# Mutating a nanobody against Gypsy retrotransposon integrase-like protein 1

The target was Gypsy retrotransposon integrase-like protein 1 from Crotalus adamanteus.

Target sequence: MPPYGQNEAKAVSRSVATNLENELKTALLDDPWLQDNPGLLTKQDGLAWHGSKLYVPQTLRSQIFHRCHDAKQAGHFGFLKTLHLARRQSWWPRMRTDIEMYMK

Starting nanobody, numbered sequentially along the chain: EVQLVESGGGVVQPGGSLRLSCVASRIDISENLIAWYRQTPGNQRDWLATINSLDGTNYADSVKGRFTVSRDNAKNTVYLQMNSLRPEDTALYYCRDHDYGYWGQGTLVTVSS

In silico complex, binder last:
């Protein structure tokens, strides 16, 4: 059982999540979709939410798919599980359509 | 083919109530961001209400306190309960699934004496 590998992966995940959050707050200041759709999402502390799912502006959506690609190297089931978890934690308009096109 | 189908529209007197339904086929909308809109001729569709993945809701000021959105995941359906209806609520009502981007074809509500 490699406890050091687990701890290192956890620390890396937290750092990436913190950096993404800061990038999200910056990108949201001028996000056209939020400006065009007031009231669809809940705004809190500089972020936008669909329930418990974090809104991801278009400029940052590729980072989500890159995280899914990196998990794909752990195996097909690892990729599908990571994609499912990303969908539970984040959201954007037409995300289900985008995910289905990506998986083709 | 994926479809959202609105129903429950009709003619009602001022002060009356109607419940609209939005039923999805070929997609599961149980955790999706679903919103209701309405449109009068010559105008853009106006947002009315939203229900999110945790069944949290938000409403436009024009309908707050009169309209309630809810969801029944066993039936893959979202509802709009409309109370205290006014003549200005006369419109074509649409639902939209924002996770996929699909619109329904609309259901007509007419409020007149």
């Amino acid at each position: 059982m490699p406890p050091y590998g687990q701890n290192e992966a956890k620390a890396v995940s937290r750092s990436v999540a913190t950096n993404l959050e800061n990038e999200l707050k910056t990108a949201l200041l001028d996000d056209p979709w939020l400006q065009d759709n007031p009231g669809l999402l809940t705004k809190q502390d500089g972020l936008a939410w669909h329930g418990s799912k974090l809104y991801v502006p278009q400029t940052l959506r590729s980072q989500i798919f890159h995280r899914c690609h990196d998990a794909k190297q752990a195996g097909h089931f690892g990729f599908l599980k990571t994609l499912h978890l990303a969908r539970r934690q984040s959201w954007w308009p037409r995300m289900r359509t985008d995910i289905e096109m990506y998986m083709k | 083919e994926v479809q959202l189908v609105e129903s429950g529209g009709g003619v009602v007197q001022p002060g009356g109530s109607l419940r609209l339904s939005c039923v999805a086929s070929r997609i599961d909308i149980s955790e999706n961001l679903i919103a209701w809109y309405r449109q009068t001729p010559g105008n853009q569709r106006d947002w009315l209400a939203t229900i999110n993945s945790l069944d949290g809701t938000n409403y436009a000021d024009s309908v707050k306190g009169r309209f309630t959105v809810s969801r029944d995941n066993a039936k893959n359906t979202v509802y709009l309960q409309m109370n205290s209806l006014r003549p200005e609520d006369t419109a074509l009502y649409y639902c939209r699934d924002h996770d996929y981007g699909y619109w329904g074809q609309g259901t007509l509500v007419t409020v007149s004496s």

All structures and binding effects here were predicted rather than measured, and experiments might disagree.

## CDR1 beside the target's His50 and Trp91

When the binder took on Leu33→Val in CDR1, its predicted engagement with the target was severely impaired. Leu33 had rested against the target's His50 and Trp91 and hydrogen-bonded to His50 through its backbone, whereas the mutant could not be placed reliably. Valine is shorter and branches nearer the backbone, so it may have fitted these rings less well.

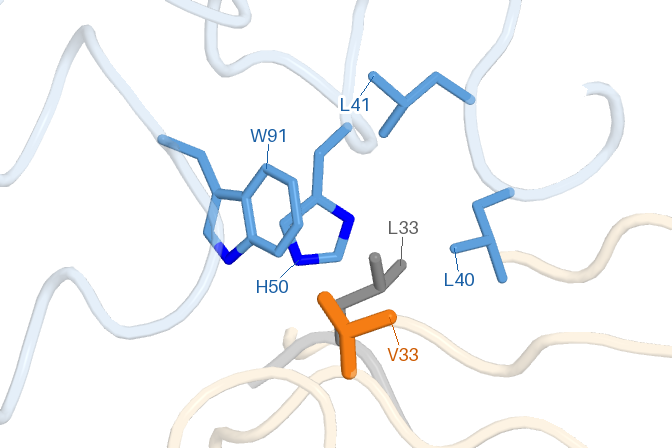
Leu33→Val, with the old side chain in gray, the new one in orange, and the target's Leu40, Leu41, His50 and Trp91 in blue. Here and below, any dashes link polar atoms that lie close in one sampled model; the text goes by what most predictions agree on, which may be fewer bonds.

Next, Leu33→His was examined, and modelled binding was greatly diminished. No dependable binding arrangement emerged. Histidine has ample bulk but is flat and polar, which suggested that size alone could not replace leucine's hydrophobic contact.

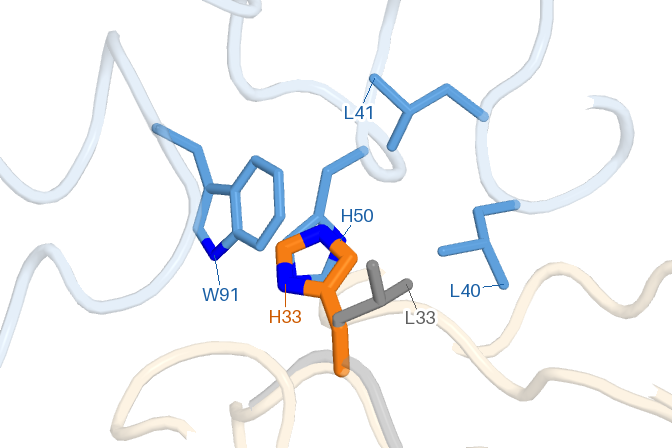
Leu33→His, laid onto the parent's pose, near the target's Leu40, Leu41, His50 and Trp91.

## The CDR loops and the target's loop residues

A mutant carrying Thr50→Val and Leu54→Asp in CDR2 was built from the starting design, and it was predicted to be the stronger binder. Thr50 had only grazed the target's Gly39 and Leu40, while valine, similar in shape but nonpolar, settled against Leu40. Leu54 had leaned on the target's Gly51 and Ser52; aspartate kept the Gly51 contact and hydrogen-bonded to the Ser52 backbone. Either mutation could have supplied the gain, and both passed into the new parent.

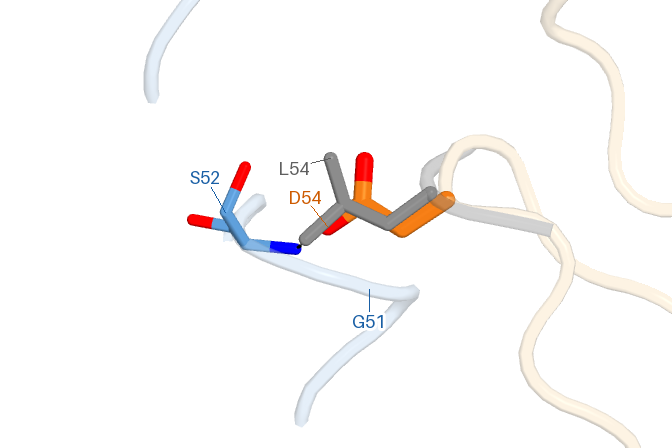
Leu54→Asp beside the target's Gly51 and Ser52.

With Val50→Ile and the CDR3 mutation His98→Tyr, engagement was expected to be much poorer. In the parent, Val50 and His98 both touched the target's Leu40, and His98 also met the target's Trp91 and paired backbones with its Arg94. The mutant had no trustworthy pose. Enlarging two residues around one leucine may have spoiled the fit, but neither could be blamed alone.

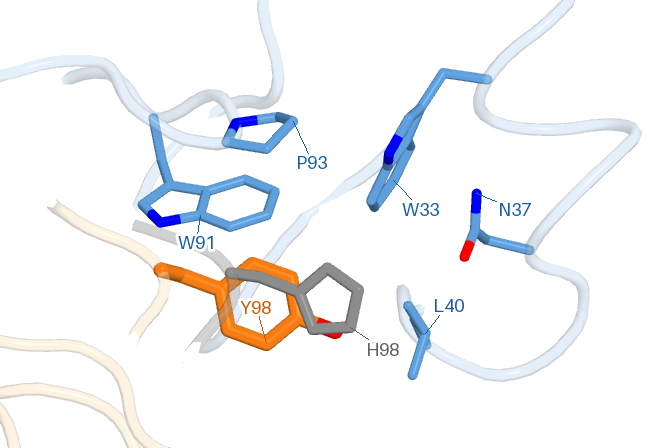
His98→Tyr among the target's Trp33, Asn37, Leu40, Trp91 and Pro93.

Arg96→Trp and Tyr100→Trp were examined together in CDR3, and computed binding was essentially unaffected. The first removed a positive charge from beside the target's Arg94 but made no lasting contact. The second kept tyrosine's packing against the target's Arg96 and Glu100 and engaged its Thr97, but gave up a hydrogen bond to that glutamate. The binder's Asp99 also stopped packing against the target's Arg96. Gains and losses may have cancelled, and the parent was kept.

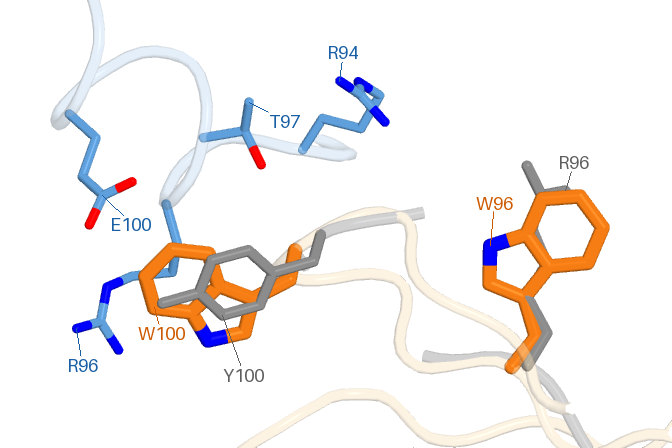
Tyr100→Trp and Arg96→Trp near the target's Arg94, Arg96, Thr97 and Glu100.

The mutant with Val50→Met and Asn52→His in CDR2 was by far the weaker binder in the predictions. Methionine still touched the target's Leu40. Where Asn52 had simply rested on the target's His50, histidine also reached Leu41 and Gly51 and bonded to the Leu40 and Gly51 backbones. However, the binder's Asp54 and Tyr100 lost their hydrogen bonds to the target's Ser52 and Glu100, respectively. Extra local contacts seemed to come at the expense of fit elsewhere.

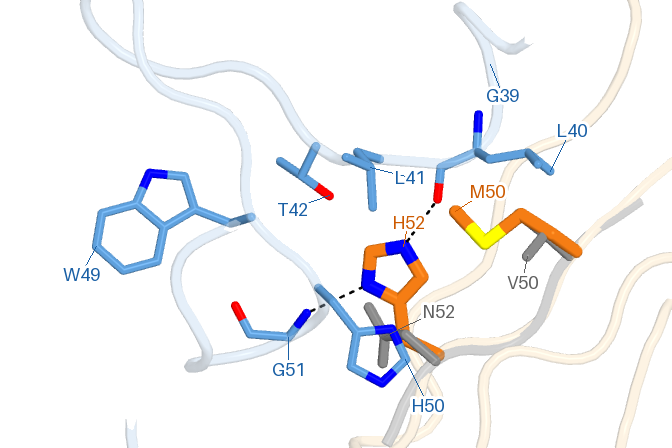
Asn52→His and Val50→Met with target residues including Leu40, Leu41, His50 and Gly51.

Given Ala35→Leu in CDR1 and Asn58→Ser in CDR2, the binder was predicted to engage far less well. Ala35 had just brushed the target's Leu40, and Asn58 had hydrogen-bonded to the backbone of its Gly39. The mutant found no convincing placement. Leucine may have been too bulky, or serine too short to keep the bond.

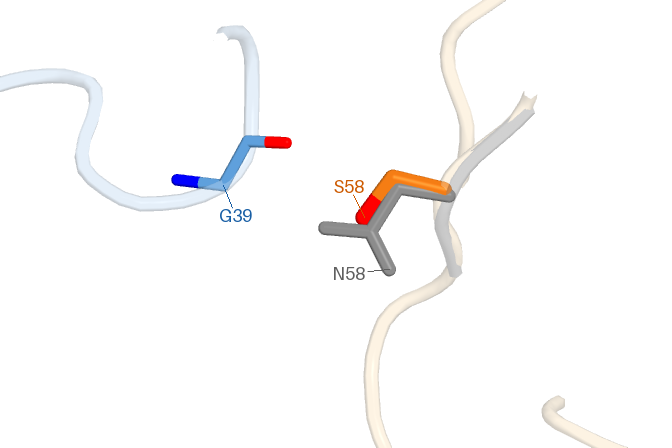
Asn58→Ser, laid onto the parent's pose, beside the target's Gly39.

## CDR3 position 98 and the surface around the target's Leu40

His98→Trp was examined alone, and predicted binding was enhanced. Tryptophan kept histidine's contacts with the target's Leu40 and Trp91 and the backbone hydrogen bond to Arg94, while extending to the target's Trp33, Asn37 and Pro93. Its broad double ring probably covered this largely hydrophobic patch more completely. With no second mutation involved, the gain belonged to Trp98, and this mutant became the parent.

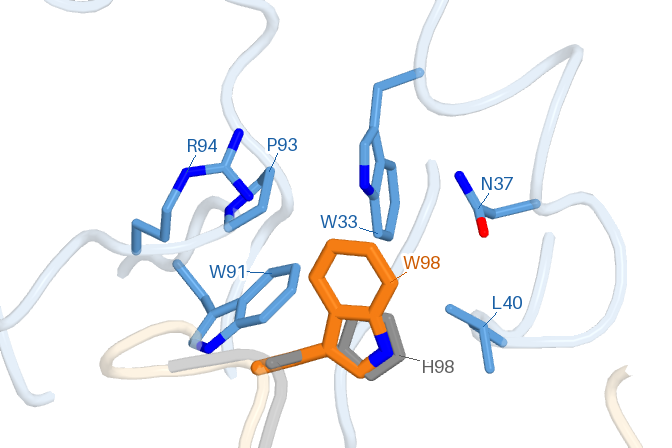
His98→Trp among the target's Trp33, Asn37, Leu40, Trp91, Pro93 and Arg94.

Built from that parent, the mutant with Val50→Thr and Trp98→Phe was modelled as the weaker binder. Threonine still met the target's Leu40, though with a more polar side chain. Phenylalanine reached the target's Trp33, Leu40 and Trp91 but no longer Asn37 or Pro93, and the binder's Asp99 lost its backbone bond to the target's Met95. Reduced coverage was a plausible cause, although threonine may have contributed.

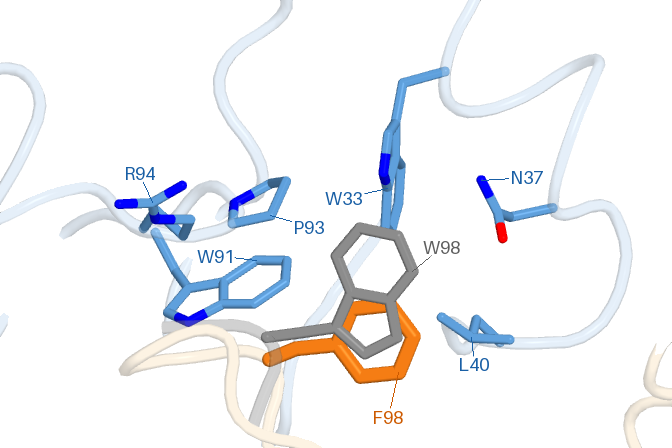
Trp98→Phe with the target's Trp33, Asn37, Leu40, Trp91, Pro93 and Arg94.

When the binder took on Trp98→Val and Tyr100→Gln, its expected engagement was impaired. Valine touched only the target's Trp33 and Leu40. Glutamine made a backbone hydrogen bond to the target's Arg94, in place of tyrosine's contacts with Arg96, Thr97 and Glu100. The binder's Asp99 switched backbone partners too, suggesting that CDR3 had shifted without its two rings.

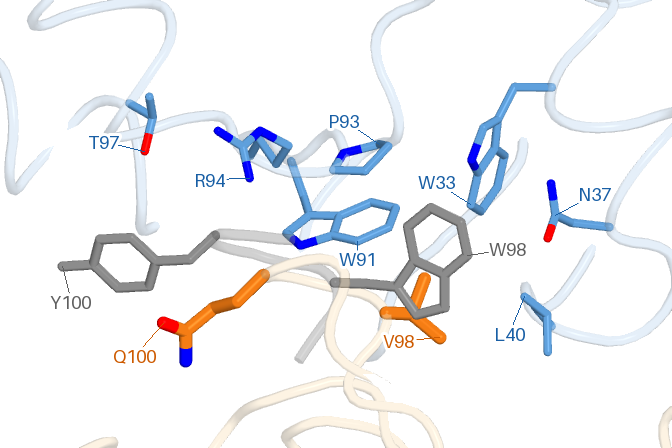
Trp98→Val and Tyr100→Gln with target residues including Trp33, Leu40, Trp91, Arg94 and Thr97.

Leu33→Val was then examined with Tyr100→Trp, and computed binding was diminished. This time Val33 lay against the target's His50 and Trp91, but without the backbone bond to His50. Trp100 covered the target's Arg96, Thr97 and Glu100 while losing tyrosine's side-chain hydrogen bonds. Either loss may have mattered. The contacts did not explain why valine was less damaging here than alone in the starting design.

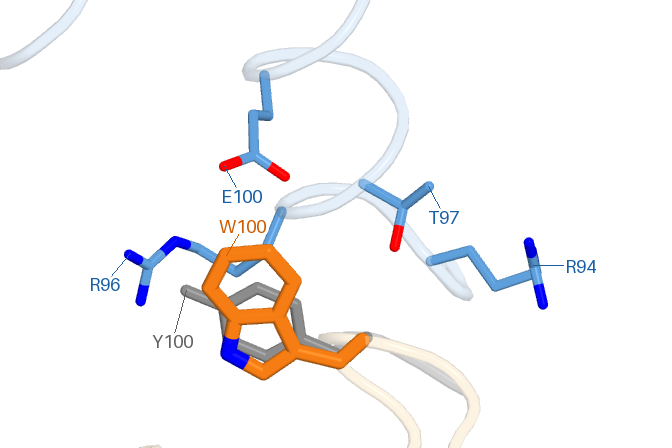
Tyr100→Trp beside the target's Arg94, Arg96, Thr97 and Glu100.

The mutant combining Asn52→Asp and Trp98→His was predicted to bind more weakly than the parent. It adopted a different pose, in which Asp52 hydrogen-bonded to the target's His50 and Trp91 instead of resting on His50. His98 bonded to the target's Asn37 and kept only Leu40 among tryptophan's packing partners. The new polar contacts apparently did not make up for the lost hydrophobic cover.

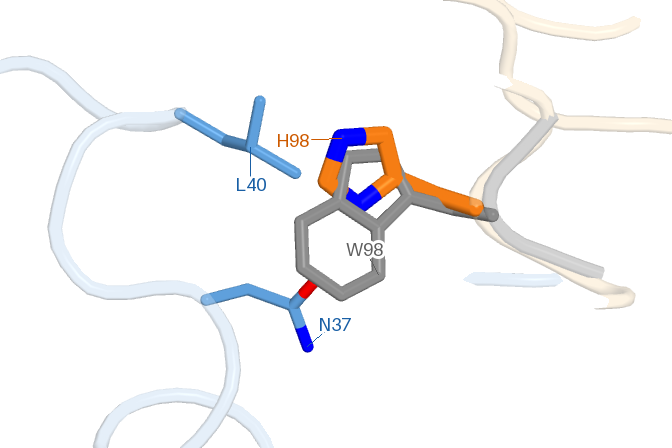
Trp98→His near the target's Asn37 and Leu40, with the parent laid onto the mutant's pose.

With Ser53→His in CDR2 and Trp98→Ser, modelled engagement fell sharply. Ser53 had offered a backbone hydrogen bond to the target's His50, whereas histidine bonded to His50 and Ser52 and reached Lys53. Ser98, however, scarcely reached the patch that tryptophan had covered, and the binder's Asp99 changed backbone partners. The loss in CDR3 probably outweighed anything gained in CDR2.

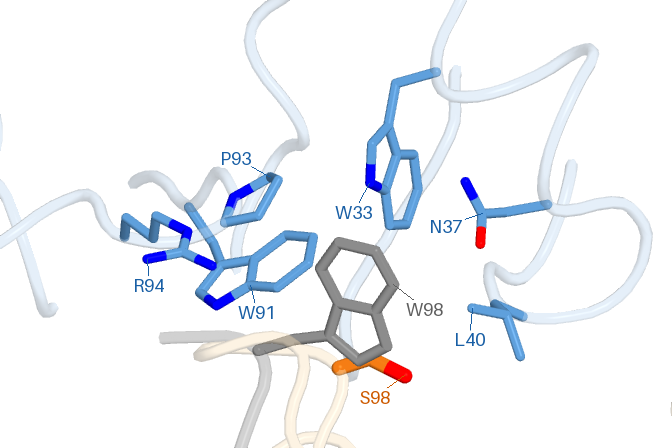
Trp98→Ser with the target's Trp33, Asn37, Leu40, Trp91, Pro93 and Arg94.

## CDR3 along the target's Trp91 to Glu100

Asp99→Leu was examined alone in CDR3, and predicted binding was greatly reduced. Asp99 had packed against and hydrogen-bonded to the target's Trp91, while pairing backbones with its Met95 and Arg96. No reliable complex emerged for the mutant. Leucine branches much like aspartate but its side chain cannot accept a hydrogen bond, so the polar group was probably important.

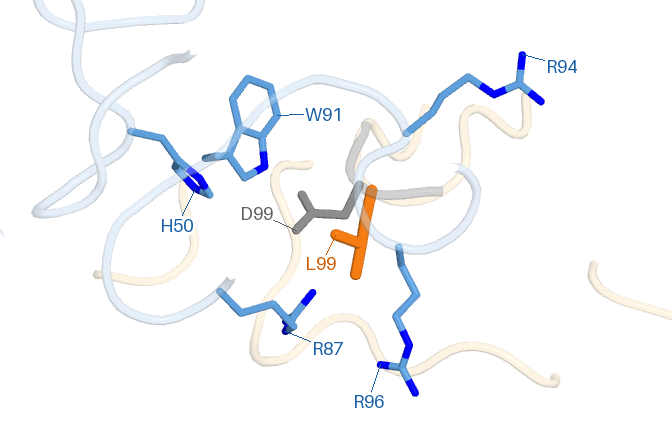
Asp99→Leu among the target's His50, Arg87, Trp91, Arg94 and Arg96.

The mutant with Leu33→Thr and Tyr100→Arg was computed to be a much weaker binder. Its placement was uncertain, so only the parent's contacts offered clues. Threonine put a short, polar side chain where leucine had met the target's His50 and Trp91. Arginine might have paired with the target's Glu100, but also risked repulsion from the target's Arg96.

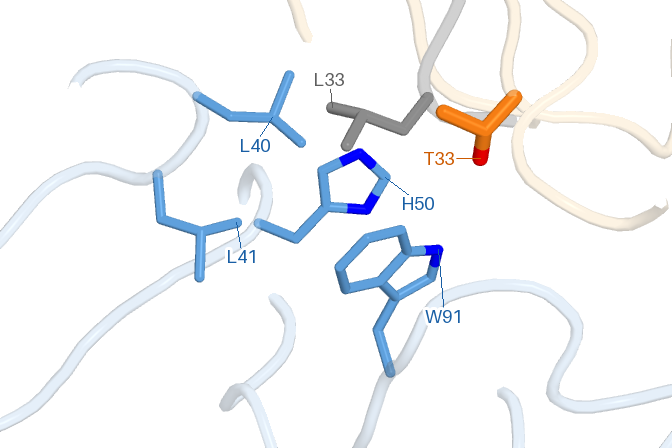
Leu33→Thr near the target's Leu40, Leu41, His50 and Trp91.

When the binder took on Arg96→Glu and Asp99→Tyr, its predicted engagement was badly impaired. Glutamate could in principle have turned repulsion from the target's Arg94 into attraction, but no credible pose appeared. Bulky tyrosine replaced the aspartate that had bonded to the target's Trp91, a plausible cause given Asp99→Leu, though not isolated here.

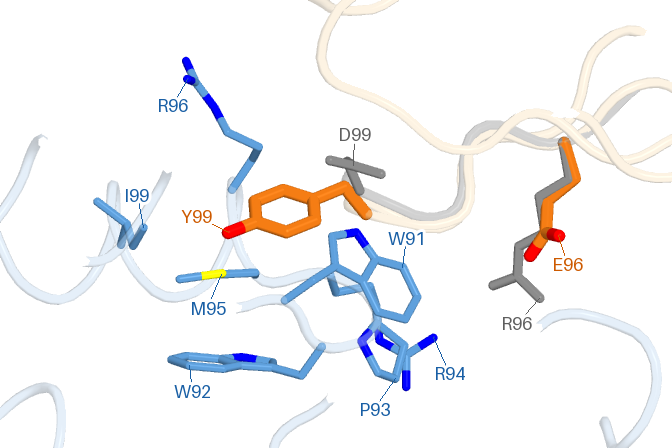
Asp99→Tyr and Arg96→Glu, laid onto the parent's pose, with target residues including Trp91, Arg94, Met95 and Arg96.

Ser53→Leu and Tyr100→Glu were examined together, and modelled binding was enhanced. Leucine traded serine's backbone hydrogen bond for packing against the target's His50 and Lys53. Glutamate replaced tyrosine's packing and hydrogen bonds with a salt bridge to the target's Arg96. Meanwhile, backbone pairing with the target's Arg94 passed from the binder's Trp98 to Asp99, and the binder's Arg96 no longer sat close to that like charge. Better packing and charge matching may both have helped, and both mutations entered the parent.

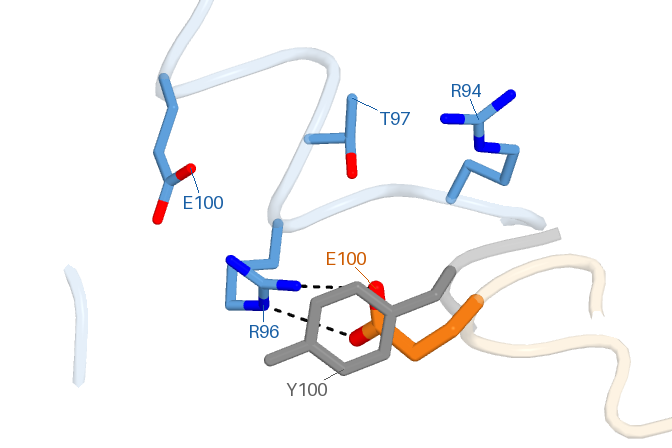
Tyr100→Glu beside the target's Arg94, Arg96, Thr97 and Glu100.

## CDR1 position 33 and its neighbours

The mutant with Leu33→Phe and, in CDR3, Gly101→Leu was predicted to be far weaker than this parent. Phenylalanine added the target's Leu40 and Leu41 to leucine's contacts, and Leu101 lay against the target's Arg94, which glycine had hardly reached. Yet the binder lost its Glu100 salt bridge, its Asp99 packing against the target's Trp91, and its Glu31 backbone bond to the target's His50. The added bulk may have pushed more useful contacts apart.

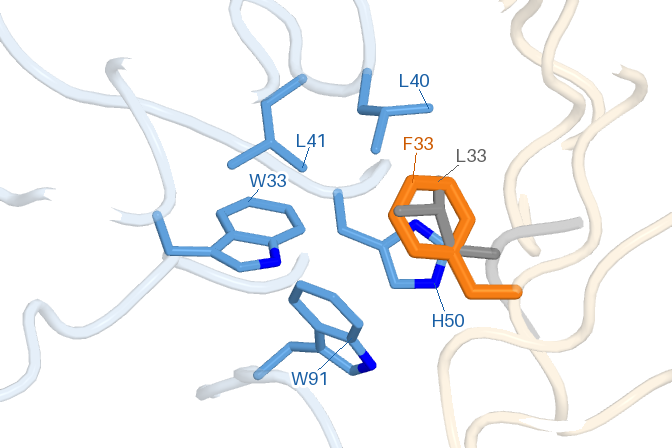
Leu33→Phe among the target's Trp33, Leu40, Leu41, His50 and Trp91.

When the same parent took on Leu33→Val alone, expected engagement was severely impaired. Leucine had still been resting on the target's His50 and Trp91, and the mutant had no well-defined pose. The improvements elsewhere apparently had not made the longer side chain dispensable.

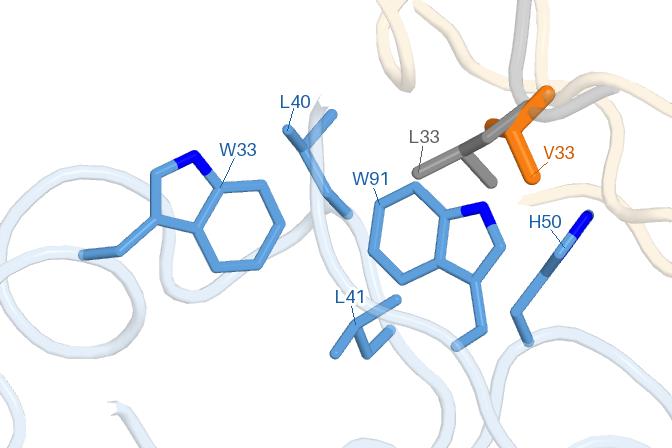
Leu33→Val, laid onto the parent's pose, near the target's Trp33, Leu40, Leu41, His50 and Trp91.

## The whole interface

The best design carried Thr50→Val, Ser53→Leu, Leu54→Asp, His98→Trp and Tyr100→Glu. It was predicted to bind far better than the start, with a confidently modelled interface.

Final sequence: EVQLVESGGGVVQPGGSLRLSCVASRIDISENLIAWYRQTPGNQRDWLAVINLDDGTNYADSVKGRFTVSRDNAKNTVYLQMNSLRPEDTALYYCRDWDEGYWGQGTLVTVSS

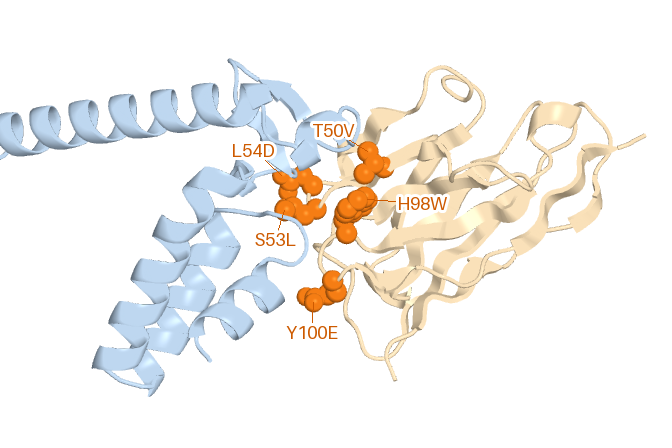
The final complex, with the target in pale blue, the binder in pale orange, and side chains that differ from the start as orange spheres.

The predictions favored an interface built around binder positions 33, 98 and 99, each tested by a single mutation. Leucine suited 33, against the target's His50 and Trp91. Tryptophan suited 98, across the target's Trp33, Asn37, Leu40, Trp91 and Pro93. Aspartate suited 99, where it hydrogen-bonded to the target's Trp91.

Paired mutations gave less certain support to nonpolar Val50 and Leu53 in the binder, to Asp54 as a partner for the target's Ser52 backbone, and to a negative charge at binder position 100 facing the target's Arg96. The binder's Trp47, Asn52 and Asn58 also lined the interface, but none was tested alone.

The predictions disfavored every replacement tried for the binder's Leu33 and Asp99, and every mutant that shrank Trp98. They also disfavored added bulk that won nearby contacts while breaking hydrogen bonds or the salt bridge elsewhere, as with Met50 plus His52 and Phe33 plus Leu101.